Stepwise mutation of an antibody Fv against an SseB N-terminal domain

The target was an SseB protein N-terminal domain-containing protein, with the sequence: MTDLAPQTPIETLLKAAMDGAVPIRAFMEAFVASEVVLLTGSLVTPDGSGFDPLLFDKQGTLHVAVFTDPSRVGTYSQQAEHQIRWLMLDVLRRVPGGYGVVINPGTPLGFEISPSGVGEILKDFAQG

The starting Fv, numbered sequentially along each chain, was: VH: EVQLVESGGGLVKPGGSLRLSCAASGFNLIDSDMHWVRQAPGKGLEWVSSIFGYGGYAYYADSVKGRFTISRDNSGNSLFLQMNSLRVEDTAVYYCARDQWTIKRKKPPEAKNNWGQGTLVTVSS VL: QSVLTQTPSASGTPGQRVTISCSGSRSDISLDNAYWFQQFPGAAPQLLIYRADKRPSGVPARFSGSKSDTSASLAISGLRSEDEAHYYCAATGLFFNVWVFGGGTKVTVL

The predicted pose of the binder on its target:
Amino acid sequence: MTDLAPQTPIETLLKAAMDGAVPIRAFMEAFVASEVVLLTGSLVTPDGSGFDPLLFDKQGTLHVAVFTDPSRVGTYSQQAEHQIRWLMLDVLRRVPGGYGVVINPGTPLGFEISPSGVGEILKDFAQG
Amino acid sequence: EVQLVESGGGLVKPGGSLRLSCAASGFNLIDSDMHWVRQAPGKGLEWVSSIFGYGGYAYYADSVKGRFTISRDNSGNSLFLQMNSLRVEDTAVYYCARDQWTIKRKKPPEAKNNWGQGTLVTVSS
Amino acid sequence: QSVLTQTPSASGTPGQRVTISCSGSRSDISLDNAYWFQQFPGAAPQLLIYRADKRPSGVPARFSGSKSDTSASLAISGLRSEDEAHYYCAATGLFFNVWVFGGGTKVTVL
Repeated sequence: MTDLAPQTPIETLLKAAMDGAVPIRAFMEAFVASEVVLLTGSLVTPDGSGFDPLLFDKQGTLHVAVFTDPSRVGTYSQQAEHQIRWLMLDVLRRVPGGYGVVINPGTPLGFEISPSGVGEILKDFAQG
Repeated sequence: EVQLVESGGGLVKPGGSLRLSCAASGFNLIDSDMHWVRQAPGKGLEWVSSIFGYGGYAYYADSVKGRFTISRDNSGNSLFLQMNSLRVEDTAVYYCARDQWTIKRKKPPEAKNNWGQGTLVTVSS
Repeated sequence: QSVLTQTPSASGTPGQRVTISCSGSRSDISLDNAYWFQQFPGAAPQLLIYRADKRPSGVPARFSGSKSDTSASLAISGLRSEDEAHYYCAATGLFFNVWVFGGGTKVTVL
């Protein structure tokens, strides 16, 4: 049995959205305002240069890996030199064009956002 | 060489159950998203179910939710589809298919999307 | 329910160019990962194009893919008799890893 229970409020909301109990938009609104854990091969400078996140490749489409909580990182920590916390909206702003995002890879609380999905989220939530 | 071999198809009456298997070789199932896709005779492809790589969440088409269960055995490198409460409209060739995920810090590999040969499920009274 | 729309058939003579289109009718579909599959009678589908315009190794250069905001296209240049098959587009949802298939296009070589 490898079911992982939600550990945080954002993870509880994610589970509810996956189960169809709440709208995906309600989850996404809360998610972009939350902090996520990012694994990176180098420190990111204040101007965003040096952004070197852990990537997953699916059929030639790269996805930036993020985690809803440090407990979800598991052994992936061995794949990167640094673990940082960042506002999810700021992560989305730094995702290169044509890349997606994968959340909590290797867990039942995992999902992905397509490259087009990243663009739609930024259009909907990146105000100001 | 990557191979996917489906088995477990056959003739079953409406309301019955059947369990399909997909044996994988040449790669580790845990590194891939795995899918069941079906094709009714003379019709197009219809997505049935997926399981996210690295032991992730399973997804189902509305037409099969509550009746079908996708699973995998990583030690035996096999994917399964448990089909319960079968209906005539479930009659189809069932394919397993693979989307590979890899952890990369360098240029991405070329795409790997593989299909098995299919196994026929016939639901008939 | 998400749907990809393909024309049901297309035809050409050897040497001609045939273009097949695939369009999404819902805003919840991503064409960034559009796939094209070729399927011969009695056989499993085979990957022809991924990420809308990339060819895997072994797929002839006469097959090319493209996309716009709402559609994807497959072009077959220099049509050959062995290209007679069904062609399916597929895409994923904007979120979660689910596939959506088009209805397929039968290409006939005259």

All structures and binding effects described here were computed and, however plausible, have not been measured.

The first step was light-chain S30G, in CDR-L1. The starting design had no reliable pose on the target, so Ser30 had no assignable contacts. For this variant, predicted affinity fell relative to the parent, the best design so far. Its placement was also uncertain, leaving the loss unexplained, and Ser30 was kept.

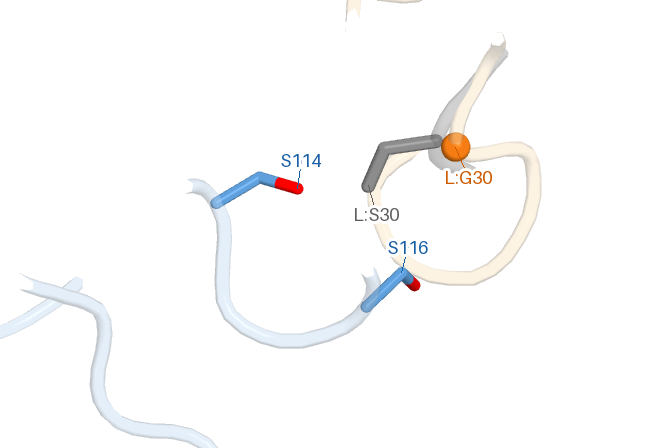
Light-chain S30G near target Ser114 and Ser116, with the old side chain gray, the new one orange and target residues blue, as in all close-ups. In every panel, a dashed line is a polar contact in that particular model; the text follows the consensus of the predictions, so the two can differ.

Light-chain F95P replaced an aromatic CDR-L3 residue whose partners were likewise unknown. The result was predicted to be a poorer binder than the parent and was set aside. It had no dependable pose either, though proline may have constrained the loop unfavorably.

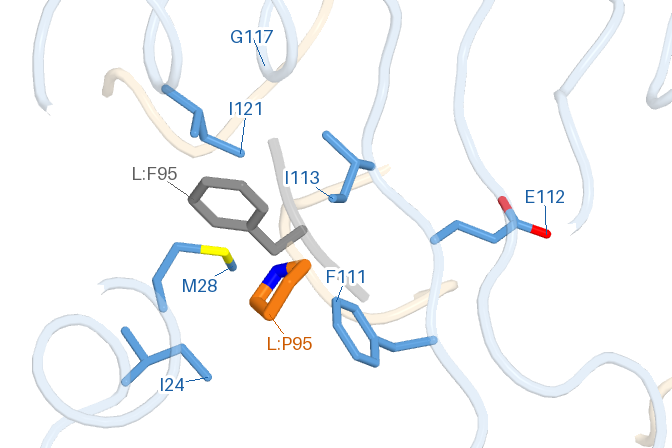
Light-chain F95P with target Met28, Phe111, Ile113 and Ile121.

Heavy-chain Y57L/W101H was combined with light-chain R51H, altering CDR-H2, CDR-H3 and CDR-L2 at positions without established contacts. After these mutations, the Fv was expected to show a loss in affinity. Its position remained unresolved, no single mutation could be blamed, and all three were dropped.

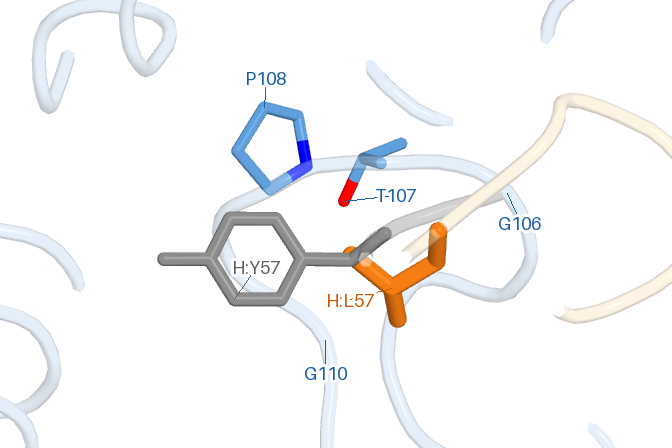
Heavy-chain Y57L near target Gly106, Thr107, Pro108 and Gly110, with the old binder laid onto the new pose.

Heavy-chain G53S/Y57K, in CDR-H2, was paired with light-chain L94A, in CDR-L3, again without known contacts. The model suggested that this left the Fv less able to bind. No trustworthy interface emerged to explain why, and the starting design remained the parent.

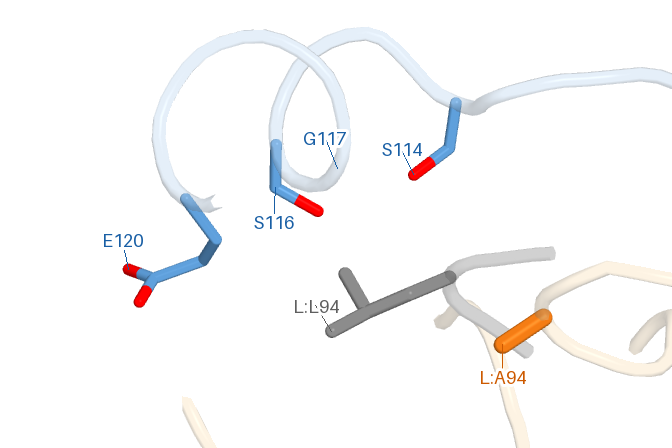
Light-chain L94A with target Ser114, Ser116, Gly117 and Glu120.

Heavy-chain Y54W/I103A/A111P changed one residue in CDR-H2 and two in CDR-H3, none with defined partners. Predicted affinity rose sharply, and the variant, which had a well-defined pose, became the parent. Trp54 lay against target Phe56, Pro105, Gly106 and Thr107, Ala103 also met target Phe56, and Pro111 rested on target Gln59. The larger indole may have covered more surface, alanine may have relieved crowding, and proline may have stiffened the loop, but their contributions could not be separated.

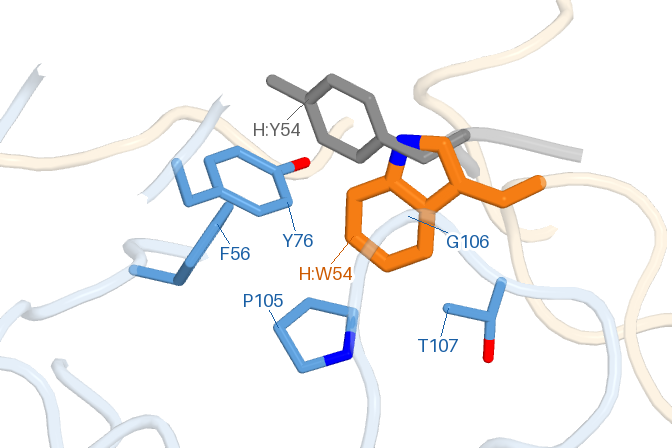
Heavy-chain Y54W with target Phe56, Tyr76, Pro105, Gly106 and Thr107.

Heavy-chain P109L replaced a CDR-H3 proline that leaned against target Asp57. The variant was predicted to be a far poorer binder than the parent and was discarded. The pose became uncertain, possibly because the longer, more flexible leucine fitted badly where a compact residue had been.

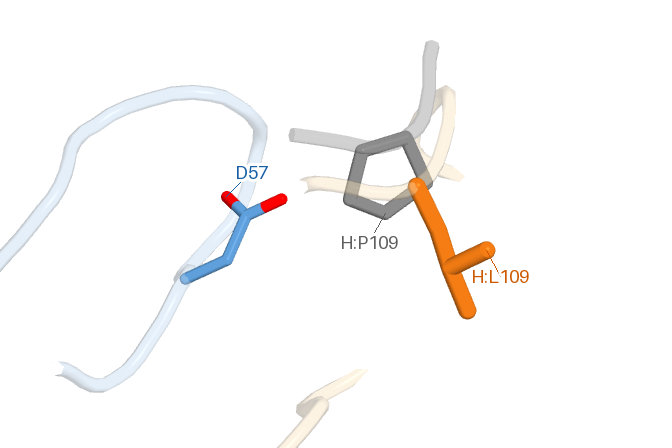
Heavy-chain P109L beside target Asp57.

Heavy-chain G56N added a side chain in CDR-H2, where glycine had only grazed target Pro108. The Fv was expected to show a large loss in affinity, so Gly56 stayed. No reliable pose remained. The site may have lacked room for asparagine, or the loop may have needed the backbone angles that glycine adopts most easily.

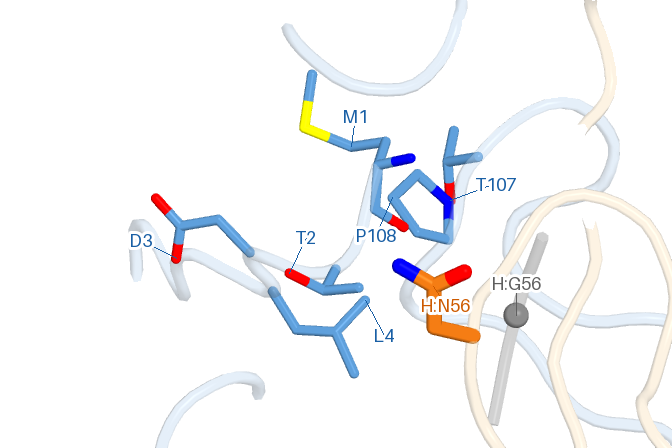
Heavy-chain G56N near target Met1 to Leu4, Thr107 and Pro108, with the variant laid onto the earlier design's pose.

Light-chain D32N neutralized a CDR-L1 aspartate that hydrogen-bonded to target Ser116. In the model, this left the Fv better able to bind, and the mutation was carried forward. Asn32 made no persistent target contact, and heavy-chain Pro108 lost its packing against target Leu62, so the contacts did not explain the gain. Removing a negative charge may have suited a target region that included the acidic Glu120.

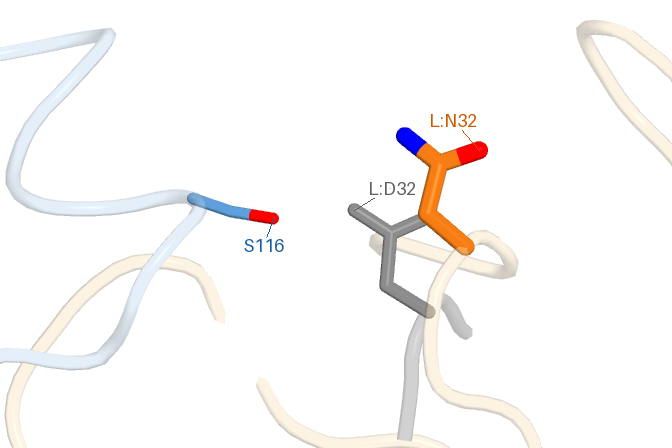
Light-chain D32N beside target Ser116.

Heavy-chain F52D/T102R was joined with light-chain F95Y. Heavy-chain Phe52 had covered target Val102, Gly110 and Phe111, heavy-chain Thr102 had shared a main-chain hydrogen bond with target Asp57, and light-chain Phe95 had touched target Gly117 and Ile121. Predicted affinity fell steeply, and the parent was retained. The variant could not be placed reliably. Putting a carboxylate and a hydroxyl against nonpolar surfaces may have been costly, but the arginine could also have been responsible.

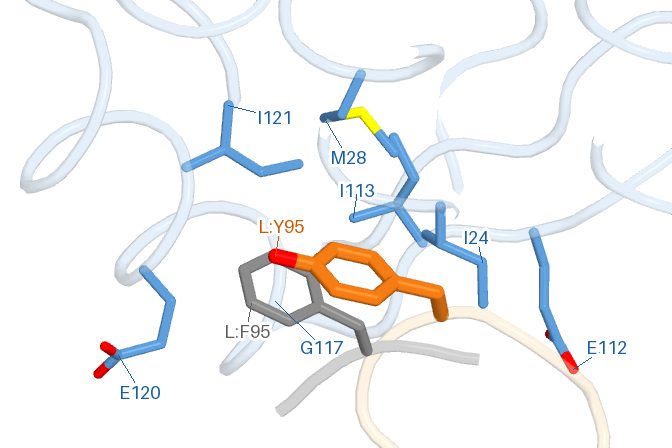
Light-chain F95Y with target Met28, Ile113, Gly117 and Ile121.

Heavy-chain W101L altered a CDR-H3 tryptophan that lay against target Phe56, Lys58, His63, Val102 and Glu112. The variant was predicted to be a much poorer binder and was not kept. Its pose was ill-defined. Leucine was hydrophobic too, but was probably too small to span the surface covered by the indole.

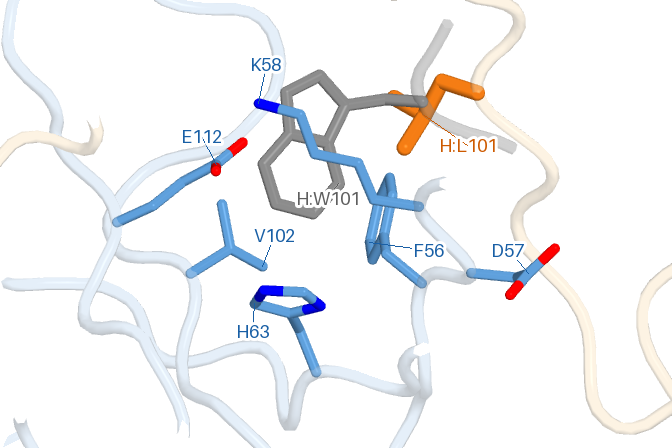
Heavy-chain W101L with target Phe56, Lys58, His63, Val102 and Glu112.

Heavy-chain T102V exchanged a hydroxyl for a methyl group at the residue whose backbone bonded to that of target Asp57. The Fv was expected to show roughly the parent's affinity, and Thr102 was retained. Valine preserved the main-chain hydrogen bond, suggesting that the hydroxyl was dispensable.

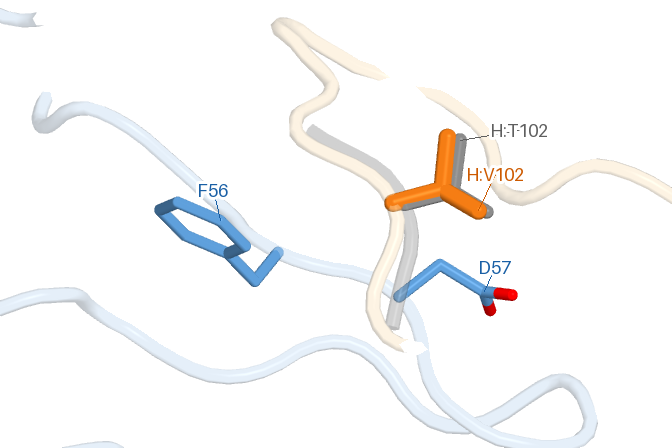
Heavy-chain T102V with target Phe56 and Asp57.

Heavy-chain T102S kept the hydroxyl and removed the methyl group of the same threonine opposite target Asp57. This was predicted to leave the Fv far less able to bind, and it was dropped. The variant had no dependable pose. Threonine and valine both branch at the beta carbon and favor an extended backbone, so the position probably needed that shape to pair with the target strand.

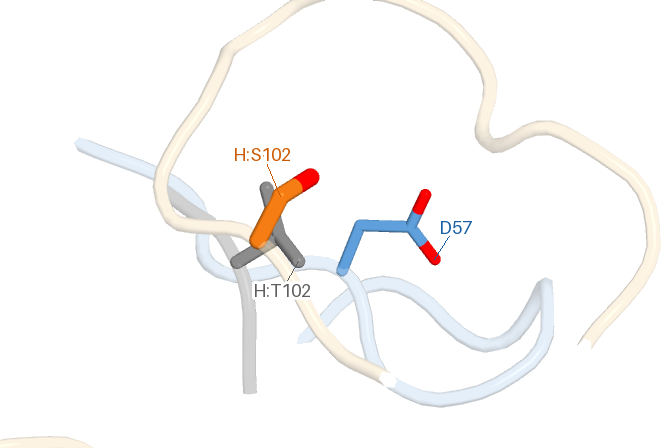
Heavy-chain T102S beside target Asp57.

Heavy-chain G55S/W101I was combined with light-chain G93S. Heavy-chain Gly55 had brushed target Pro108, light-chain Gly93 had brushed target Ser114, and heavy-chain Trp101 had made its broad contact around target Phe56 and His63. Predicted affinity fell markedly, and the parent stood. The interface could no longer be defined. Given the leucine result, losing the tryptophan might have sufficed, so little could be inferred about either glycine.

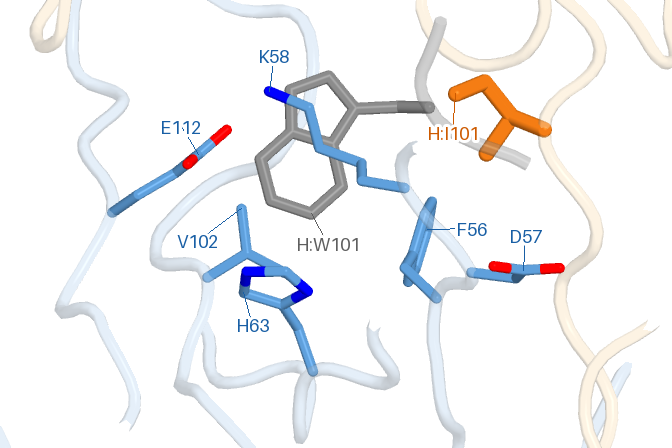
Heavy-chain W101I with target Phe56, Lys58, His63, Val102 and Glu112.

Heavy-chain W101T put a small polar residue in place of the indole lying on target Phe56, His63 and their neighbors. It was predicted to be a far poorer binder than the parent and was discarded. Placement was again uncertain. The branching that seemed to suit heavy-chain position 102 apparently could not replace a large contact surface here.

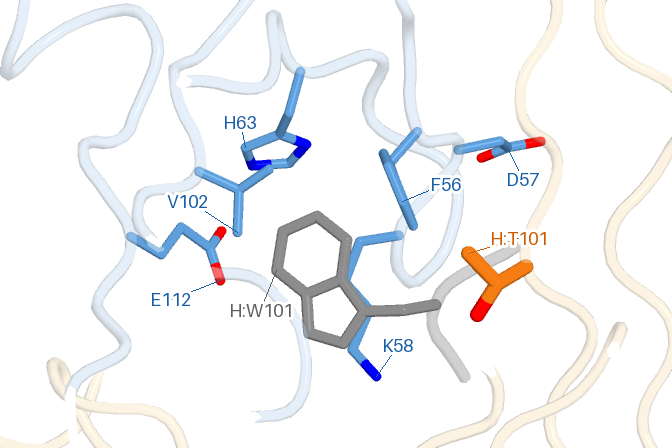
Heavy-chain W101T with target Phe56, Lys58, His63, Val102 and Glu112.

Heavy-chain K104V replaced a CDR-H3 lysine that touched target Leu55 and shared a main-chain hydrogen bond with it. The Fv was expected to show a gain in affinity, and this variant became the parent. Val104 kept both interactions and also reached target Phe56 and Asp57, while heavy-chain Pro108 regained contact with target Leu62. Valine probably steadied the extended backbone and fitted the strand more snugly than the flexible lysine.

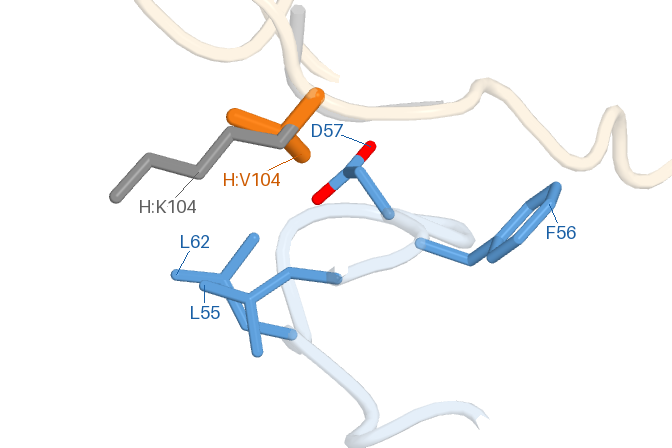
Heavy-chain K104V with target Leu55, Phe56, Asp57 and Leu62.

Heavy-chain W101F offered a smaller aromatic ring to the tryptophan's partners, target Phe56, Lys58, His63, Val102 and Glu112. By prediction, it left the Fv much less able to bind, and Trp101 stayed. No reliable pose was found. Aromatic character alone thus seemed insufficient, and the site probably required the full size and shape of the indole.

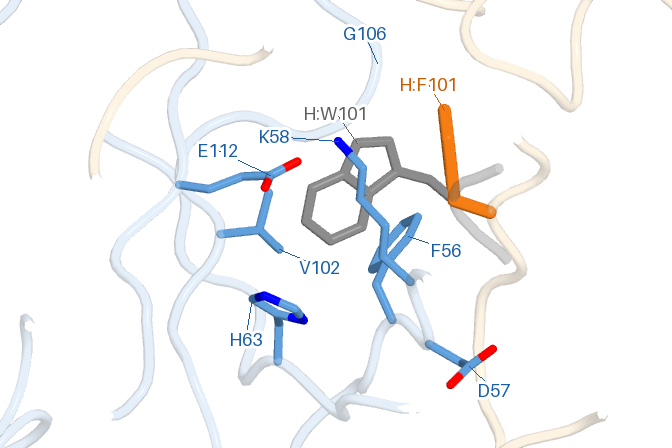
Heavy-chain W101F with target Phe56, Lys58, His63, Val102 and Glu112.

Heavy-chain P109V returned to the proline resting on target Asp57. Predicted affinity rose relative to the parent, and the mutation was kept. Val109 preserved the packing and added a hydrogen bond from its backbone to Asp57. Heavy-chain Arg105 gained a salt bridge with target Asp52 and hydrogen bonds to the backbone of target Asp52 and Pro53. Hydrogen bonds from heavy-chain Asp99 to target Gln59 and from light-chain Ser30 to target Ser116 were lost. Valine supplied a backbone NH that proline lacks, but so had leucine, so the benefit probably also depended on its compact, branched shape.

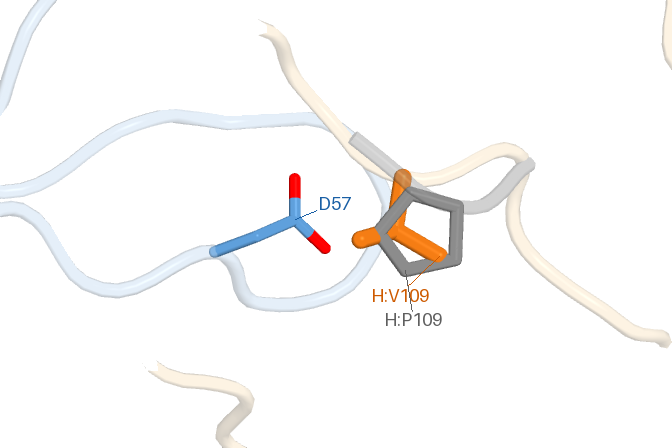
Heavy-chain P109V beside target Asp57.

This variant was the best design overall, with a confidently modelled interface and far better predicted binding than the start. It carried heavy-chain Y54W/I103A/K104V/P109V/A111P and light-chain D32N, and its sequence was: VH: EVQLVESGGGLVKPGGSLRLSCAASGFNLIDSDMHWVRQAPGKGLEWVSSIFGWGGYAYYADSVKGRFTISRDNSGNSLFLQMNSLRVEDTAVYYCARDQWTAVRKKPVEPKNNWGQGTLVTVSS VL: QSVLTQTPSASGTPGQRVTISCSGSRSDISLNNAYWFQQFPGAAPQLLIYRADKRPSGVPARFSGSKSDTSASLAISGLRSEDEAHYYCAATGLFFNVWVFGGGTKVTVL

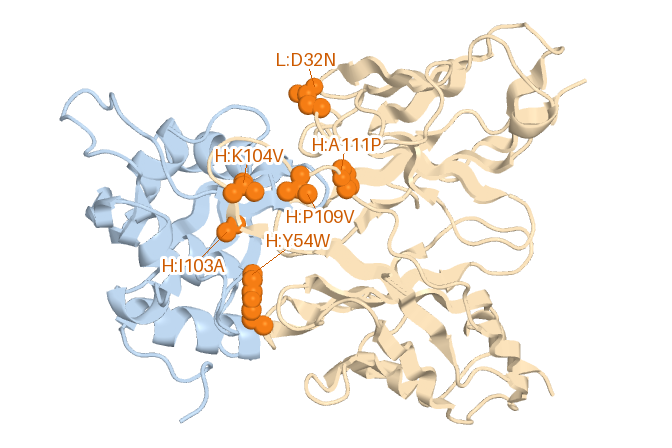
The whole final complex, with the target pale blue, the binder pale orange and side chains that differ from the start as orange spheres.

The predictions favored a binder that ran CDR-H3 along the target strand from Leu55 to Lys58. In the heavy chain, this meant tryptophan at 101, threonine or valine at 102, and valine at 104, with the latter two positions pairing backbone to backbone with the target. Valine also suited heavy-chain 109, against target Asp57. Heavy-chain Trp54, Ala103 and Pro111 were favored as a set, with the first two meeting target Phe56.

Other contacts in the final model were less directly tested. Heavy-chain Phe52 covered target Val102 and Phe111, while light-chain Phe95 and Phe96 together covered target Met18, Ile24, Met28, Ile113 and Ile121, suggesting a preference for large nonpolar side chains. Heavy-chain Arg105 and Lys106 formed salt bridges with target Asp52, as heavy-chain Asp33 did with target Lys58. At light-chain 32, neutral asparagine was preferred to aspartate despite the lost hydrogen bond.

The predictions argued against shrinking heavy-chain Trp101, even to phenylalanine, and against serine at 102, leucine at 109 or asparagine in place of Gly56 in the same chain. Along the target strand, they appeared to reward shape and backbone pairing more than side-chain polarity.